# Shaping a minibinder against a DUF2584 family protein

We begin with a 69-residue minibinder that lays a strand and a helix against its target, a DUF2584 family protein from *Metabacillus fastidiosus*.

Here is the target: MGMPMEFNTMIVTKGNEKQIQENVFQLKKEGLRIYPMNIPIEVRKIIESETIGQALVIKIELENEQTVITYKFITGQNTNL

And here is our starting design: MSSSRRRLLLRVFIDPDGDVEAKVIRDTGDEELRRAAIESAIRVVRELVRSNPSLRRAGLVDIRMVDDD

Backbone model:
Amino acid sequence: MGMPMEFNTMIVTKGNEKQIQENVFQLKKEGLRIYPMNIPIEVRKIIESETIGQALVIKIELENEQTVITYKFITGQNTNL
Amino acid sequence: MSSSRRRLLLRVFIDPDGDVEAKVIRDTGDEELRRAAIESAIRVVRELVRSNPSLRRAGLVDIRMVDDD
């Protein structure tokens, strides 16, 4: 049995995301996770809510039982000017 | 819910030189998603092995999809 990692197809922020550039956010999640990179996936605040928009995951960093993703919105809107 | 709700999706093999190869164990049913999952898994595991050389001894990463609750 190999080292376990979790595949997620949706970004669930729970309000913990941090904006680092226009339309670009970082989010730290517990556990080792992989997201489908560079295709549109849904972003929601909580799993039960409506989508905030769609984003591309452009970077995934794994750091000892935690995952930091960087994602950029392509539809919907979570930036401000 | 039980551990059986987390189905094995991909298995990524790590050779002694640090090269990686992915095998699809269970199809997601979406061609674009499957391709992206394979590509992302290879990229992420390759980078993880580069940053953590001890993982070459593990030789294997199991990637599981969590069912919606």

The binder's third strand pairs with the backbone of target M3, M5 and F7. Its first helix covers a hydrophobic surface that includes target F7, I34, P36, M37 and L62, while its second helix touches target M3. All the structures are models, and the effects on binding are computed estimates that no experiment has tested.

## Step 1: D62N

Binder D62, in the pairing strand, touches target G2 and hydrogen-bonds to its backbone. With asparagine here, predicted binding is essentially unchanged, so we keep aspartate. The G2 contacts disappear while strand pairing holds, which suggests they contribute little.

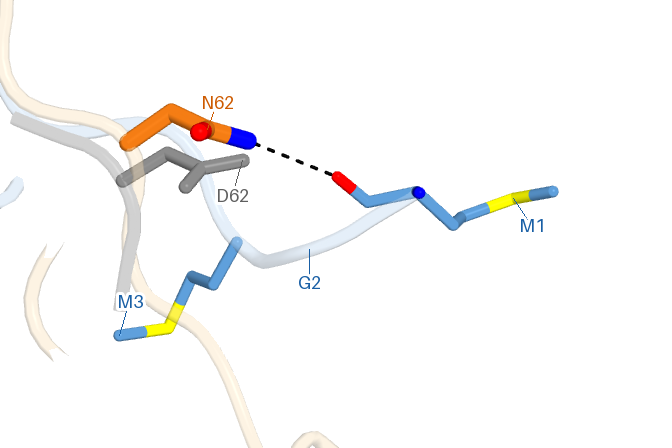
Here is D62N beside target M1, G2 and M3, with the old side chain gray, the new one orange and target residues blue. Only one of the repeated predictions is pictured each time, with dashes for its possible hydrogen bonds; the text counts only contacts that most of the models share.

## Step 2: L33P+L48T+V61F

Binder L33 rests on target F7, T9 and P36, L48 on target L62, and V61 on target M3 and M5. Computed binding goes down sharply. No reliable pose emerges; proline may disrupt the helix, but we cannot separate the three mutations.

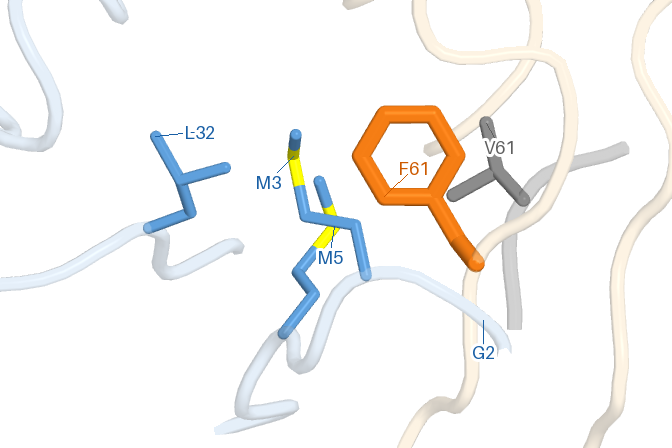
V61F appears with target G2, M3, M5 and L32.

## Step 3: E32F+S40A+D62Y

Binder E32 touches target I39, S40 hydrogen-bonds to the target backbone at Y35 and M37, and D62 meets target G2. The combination is predicted to impair binding. Alanine reaches target F7 but loses serine's hydrogen bonds, and binder F32 and L33 lack steady contacts, so the helix probably sits less well.

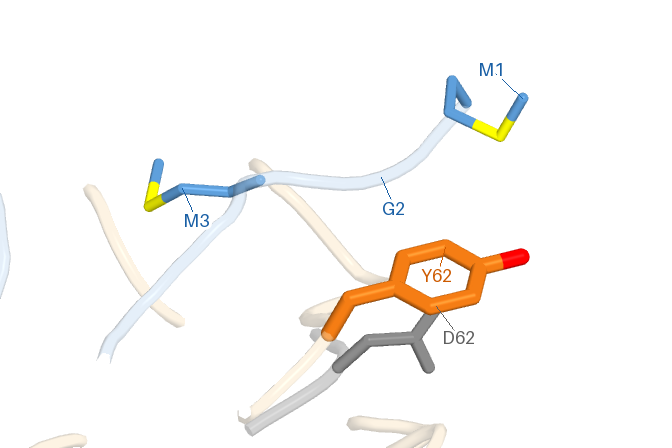
We see D62Y near target M1, G2 and M3.

## Step 4: L48I

Binder L48, in the first helix, leans against target L62. With its isomer, predicted binding is weaker. Isoleucine keeps that contact and adds target M5, so contacts don't explain the loss. Perhaps branching near the backbone suits this helical position poorly.

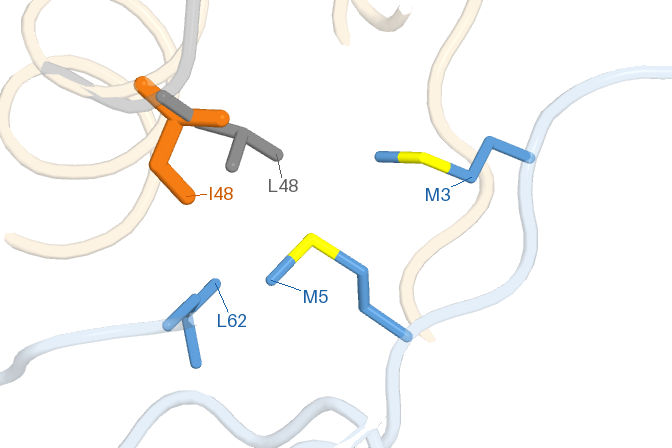
L48I is shown with target M3, M5 and L62.

## Step 5: L60I

Now the same substitution comes to the strand, where binder L60 touches target G2 and pairs with target M3. Computed binding holds about level, and leucine stays. Isoleucine preserves both interactions, which likely explains the tolerance.

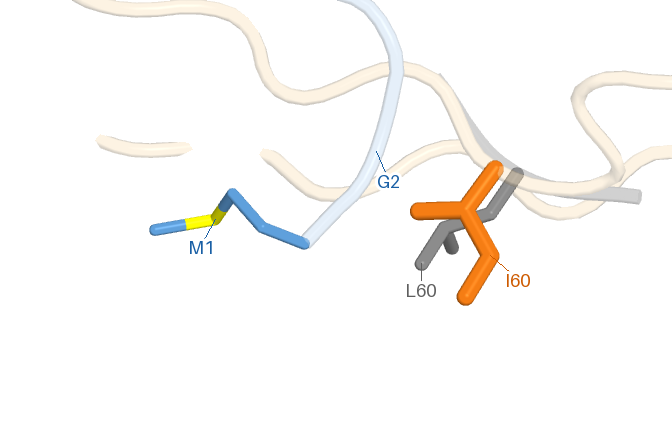
Target M1 and G2 accompany L60I.

## Step 6: D62Y

Tyrosine returns on its own, replacing the binder aspartate that hydrogen-bonds to target G2. It is predicted to diminish binding. That bond goes, although binder D68 gains bonds to target V12 and Y35. Remember that asparagine lost the G2 bond harmlessly, so tyrosine's bulk is the likelier problem.

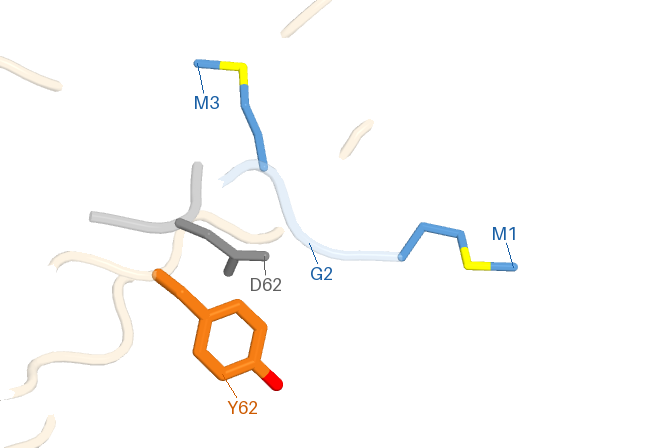
This view shows D62Y with target M1, G2 and M3.

## Step 7: A41I+R43P+V66L

Binder A41 grazes target I34, R43 lies against target M37, and V66 against target E6. Computed binding goes down. The new isoleucine reaches target F7 and the leucine retains target E6, but binder positions 43 and 33 lose their contacts. A proline within the helix is again a plausible cause.

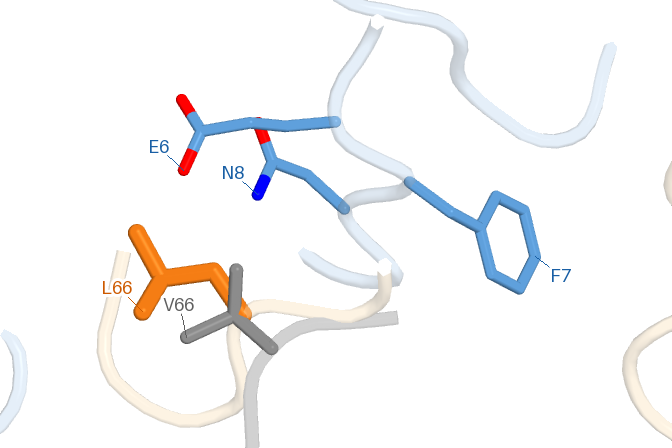
V66L sits beside target E6, F7 and N8.

## Step 8: R6L+L9R+L60R

Binder R6 forms a salt bridge with target E6, L9 touches target F7, and L60 target G2. Predicted binding hardly moves, leaving the starting design as the running best. Arginine maintains the contacts at binder position 60, while those at 6 and 9 vanish, suggesting they are dispensable.

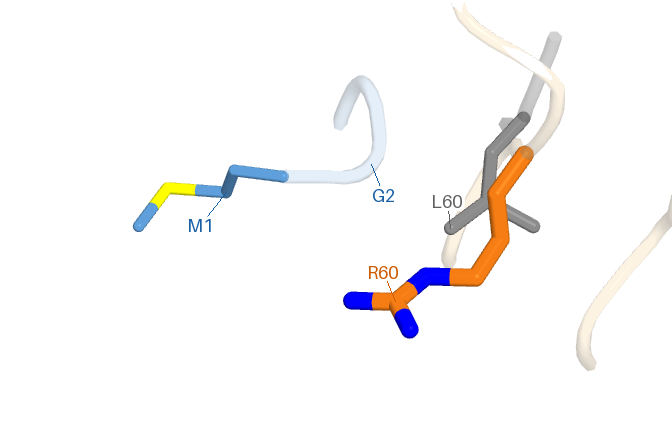
Here we see L60R with target M1 and G2.

## Step 9: A36G+L60M+R64K

Binder A36 nestles against target P36 and I39, while L60 and R64 pair with the target strand. Predicted binding is much weaker. The pairing survives and methionine adds target M1, but glycine only brushes the surface. Losing alanine's methyl group, and its preference for helices, may be the main cost.

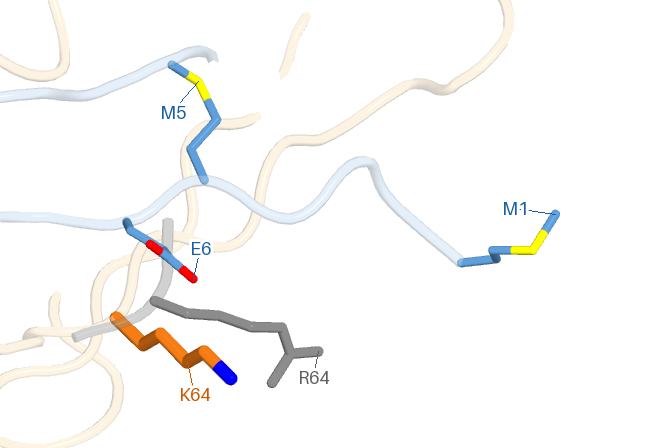
R64K is drawn with target M1, M5 and E6.

## Step 10: L60F

We return to binder L60, against target G2, with an aromatic replacement. Computed binding goes up, and L60F joins the running best. Phenylalanine keeps the old contacts and reaches target M1, while binder D69 gains a hydrogen bond to target K29. The broad ring may cover the target's N-terminus better. Methionine reached M1 too, but its companion mutations could have masked any benefit.

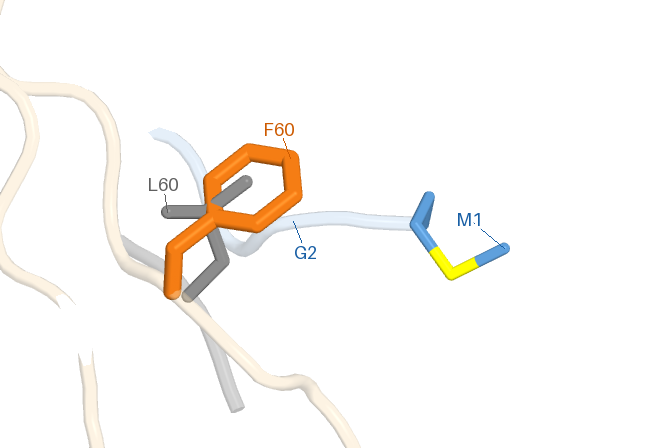
L60F appears alongside target M1 and G2.

## Step 11: S40T+L55F+M65Q

Binder S40 touches target M37 and bonds to the backbone of target Y35; L55 meets target M3, and M65 target F7. Together these mutations are predicted to improve binding, so we carry all three forward.

Threonine contacts target I34 and M37 and hydrogen-bonds to the M37 backbone. Phenylalanine stays on target M3, glutamine spans target F7 and T9, and the binder's tail gains contacts with target N8 and V12. Threonine plausibly helps by keeping a hydroxyl while adding a methyl group, but the credit belongs to the set.

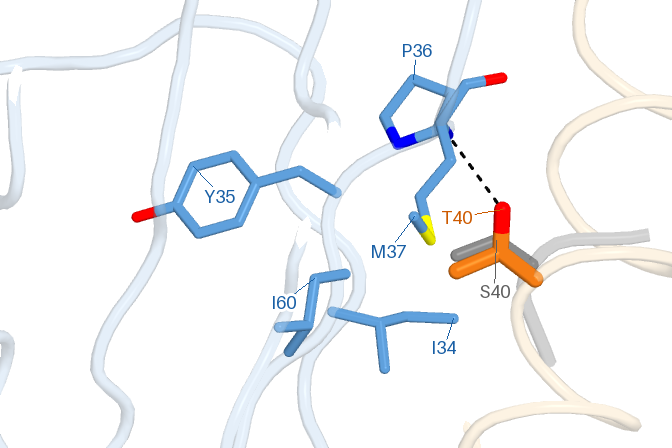
S40T is shown among target I34, Y35, P36, M37 and I60.

## Step 12: L33S+F55I+D68W

Binder L33 covers target F7, T9 and P36, and F55 touches target M3. Binder D68 forms salt bridges with target K29 and R33 and hydrogen bonds with target V12 and Y35. The trio is predicted to impair binding severely. Isoleucine retains target M3, but serine scarcely reaches target F7, and tryptophan trades the polar network for target I47. Lost packing and lost charge pairing probably both matter.

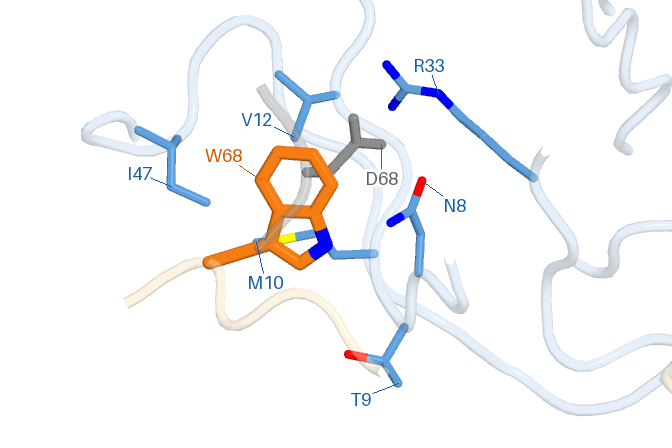
With the old binder laid onto the new pose, D68W appears with target N8, T9, M10, V12, R33 and I47.

## Step 13: A58Y

Binder A58, in the second helix, only skims target M1, G2 and M3. Tyrosine is predicted to boost binding, and it enters the running best. It settles against target G2 and M3, with a backbone hydrogen bond to G2, while binder D68 shifts toward target T9 and M10. The ring likely fills space that alanine left open.

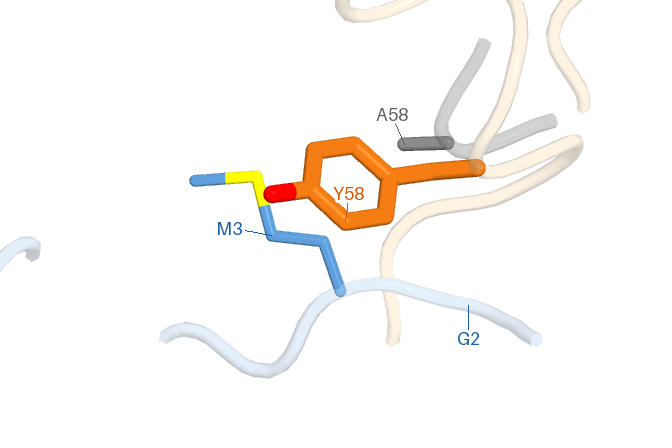
We see A58Y next to target G2 and M3.

## Step 14: F55Q+V61L+Q65T

Binder F55 and V61 share target M3, V61 also touches target M5, and Q65 meets target F7. Predicted binding is far weaker, with no dependable pose to inspect. Disturbed hydrophobic packing around target M3 is one possibility.

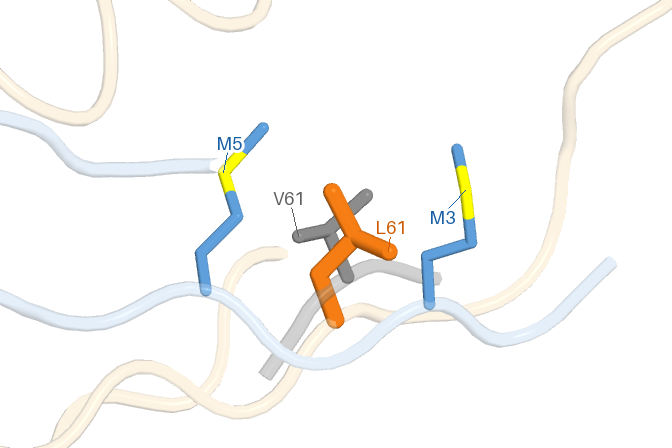
V61L is pictured with target M3 and M5.

## Step 15: V61N+V66A+D67E

Binder V61 contacts target M3 and M5, V66 meets target E6 and F7, and D67 grazes target N8. Computed binding goes down steeply. Alanine preserves its position's contacts, and glutamate finds no steady partner. Asparagine loses target M5, and binder Y58 loses its packing. A polar amide is probably a poor match for those methionines.

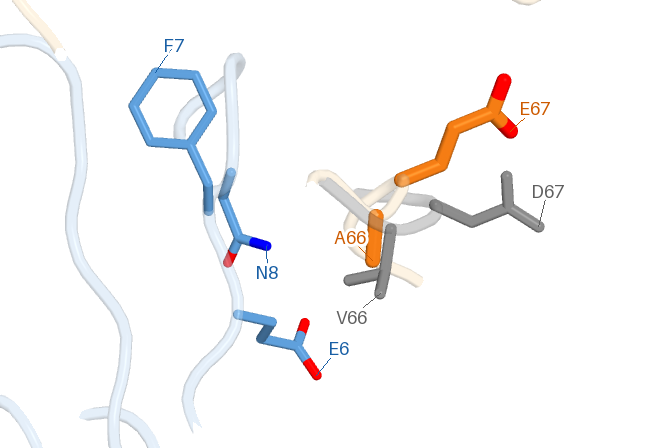
V66A+D67E appears beside target E6, F7 and N8.

## Step 16: E32M+A36W+V61N

Binder E32 touches target I39, A36 fits against target P36 and I39, and V61 against target M3 and M5. These mutations are predicted to diminish binding greatly. The pose is too uncertain to read, though tryptophan may overfill alanine's space, and V61N is again a suspect.

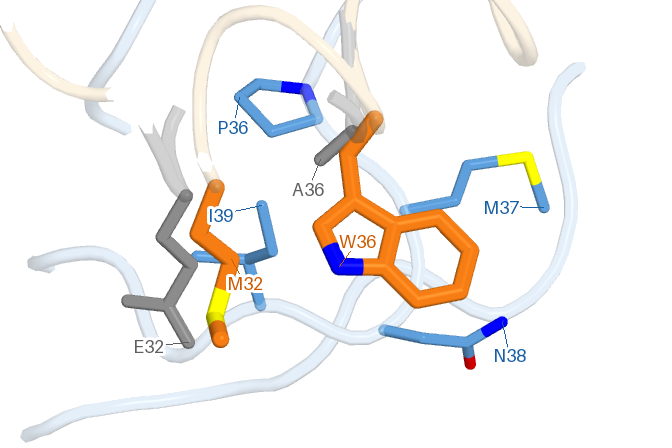
A36W+E32M is shown with target P36, M37, N38 and I39.

## What this target wants

Our best design carries S40T+L55F+A58Y+L60F+M65Q. Its predicted binding is far stronger than the starting design's, and its interface is modeled with confidence.

Here is its sequence: MSSSRRRLLLRVFIDPDGDVEAKVIRDTGDEELRRAAIETAIRVVRELVRSNPSFRRYGFVDIRQVDDD

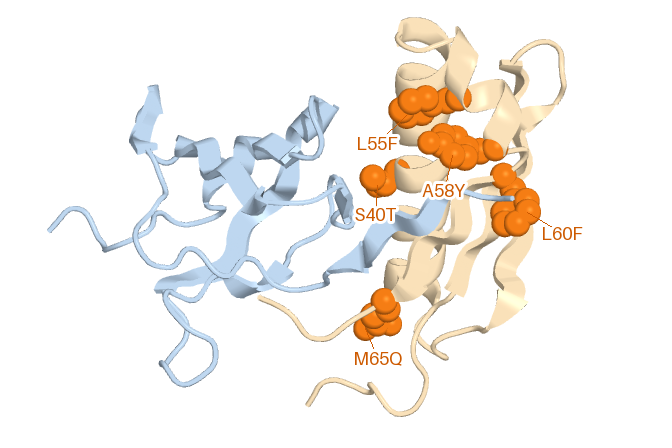
The whole complex shows the target in pale blue, the binder in pale orange and the mutated side chains as orange spheres.

The predictions favor a binder strand paired with target M3, M5 and F7, with aromatic residues at binder positions 58 and 60 covering the target's N-terminus. Each of those rings is supported by a single mutation. Binder T40, F55 and Q65 are favored as a group.

Along the binder's first helix, the models favor hydrophobic L33, small A36 and leucine over isoleucine at 48. Further on, they favor compact, nonpolar V61 against the target methionines, aspartate or asparagine at 62, and aspartate at 68 for polar contacts.

They argue against tyrosine at binder position 62. Less directly, because these mutations came in combinations, they also warn against proline in the first helix, serine at 33, glycine or tryptophan at 36, larger or polar residues at 61, and tryptophan at 68.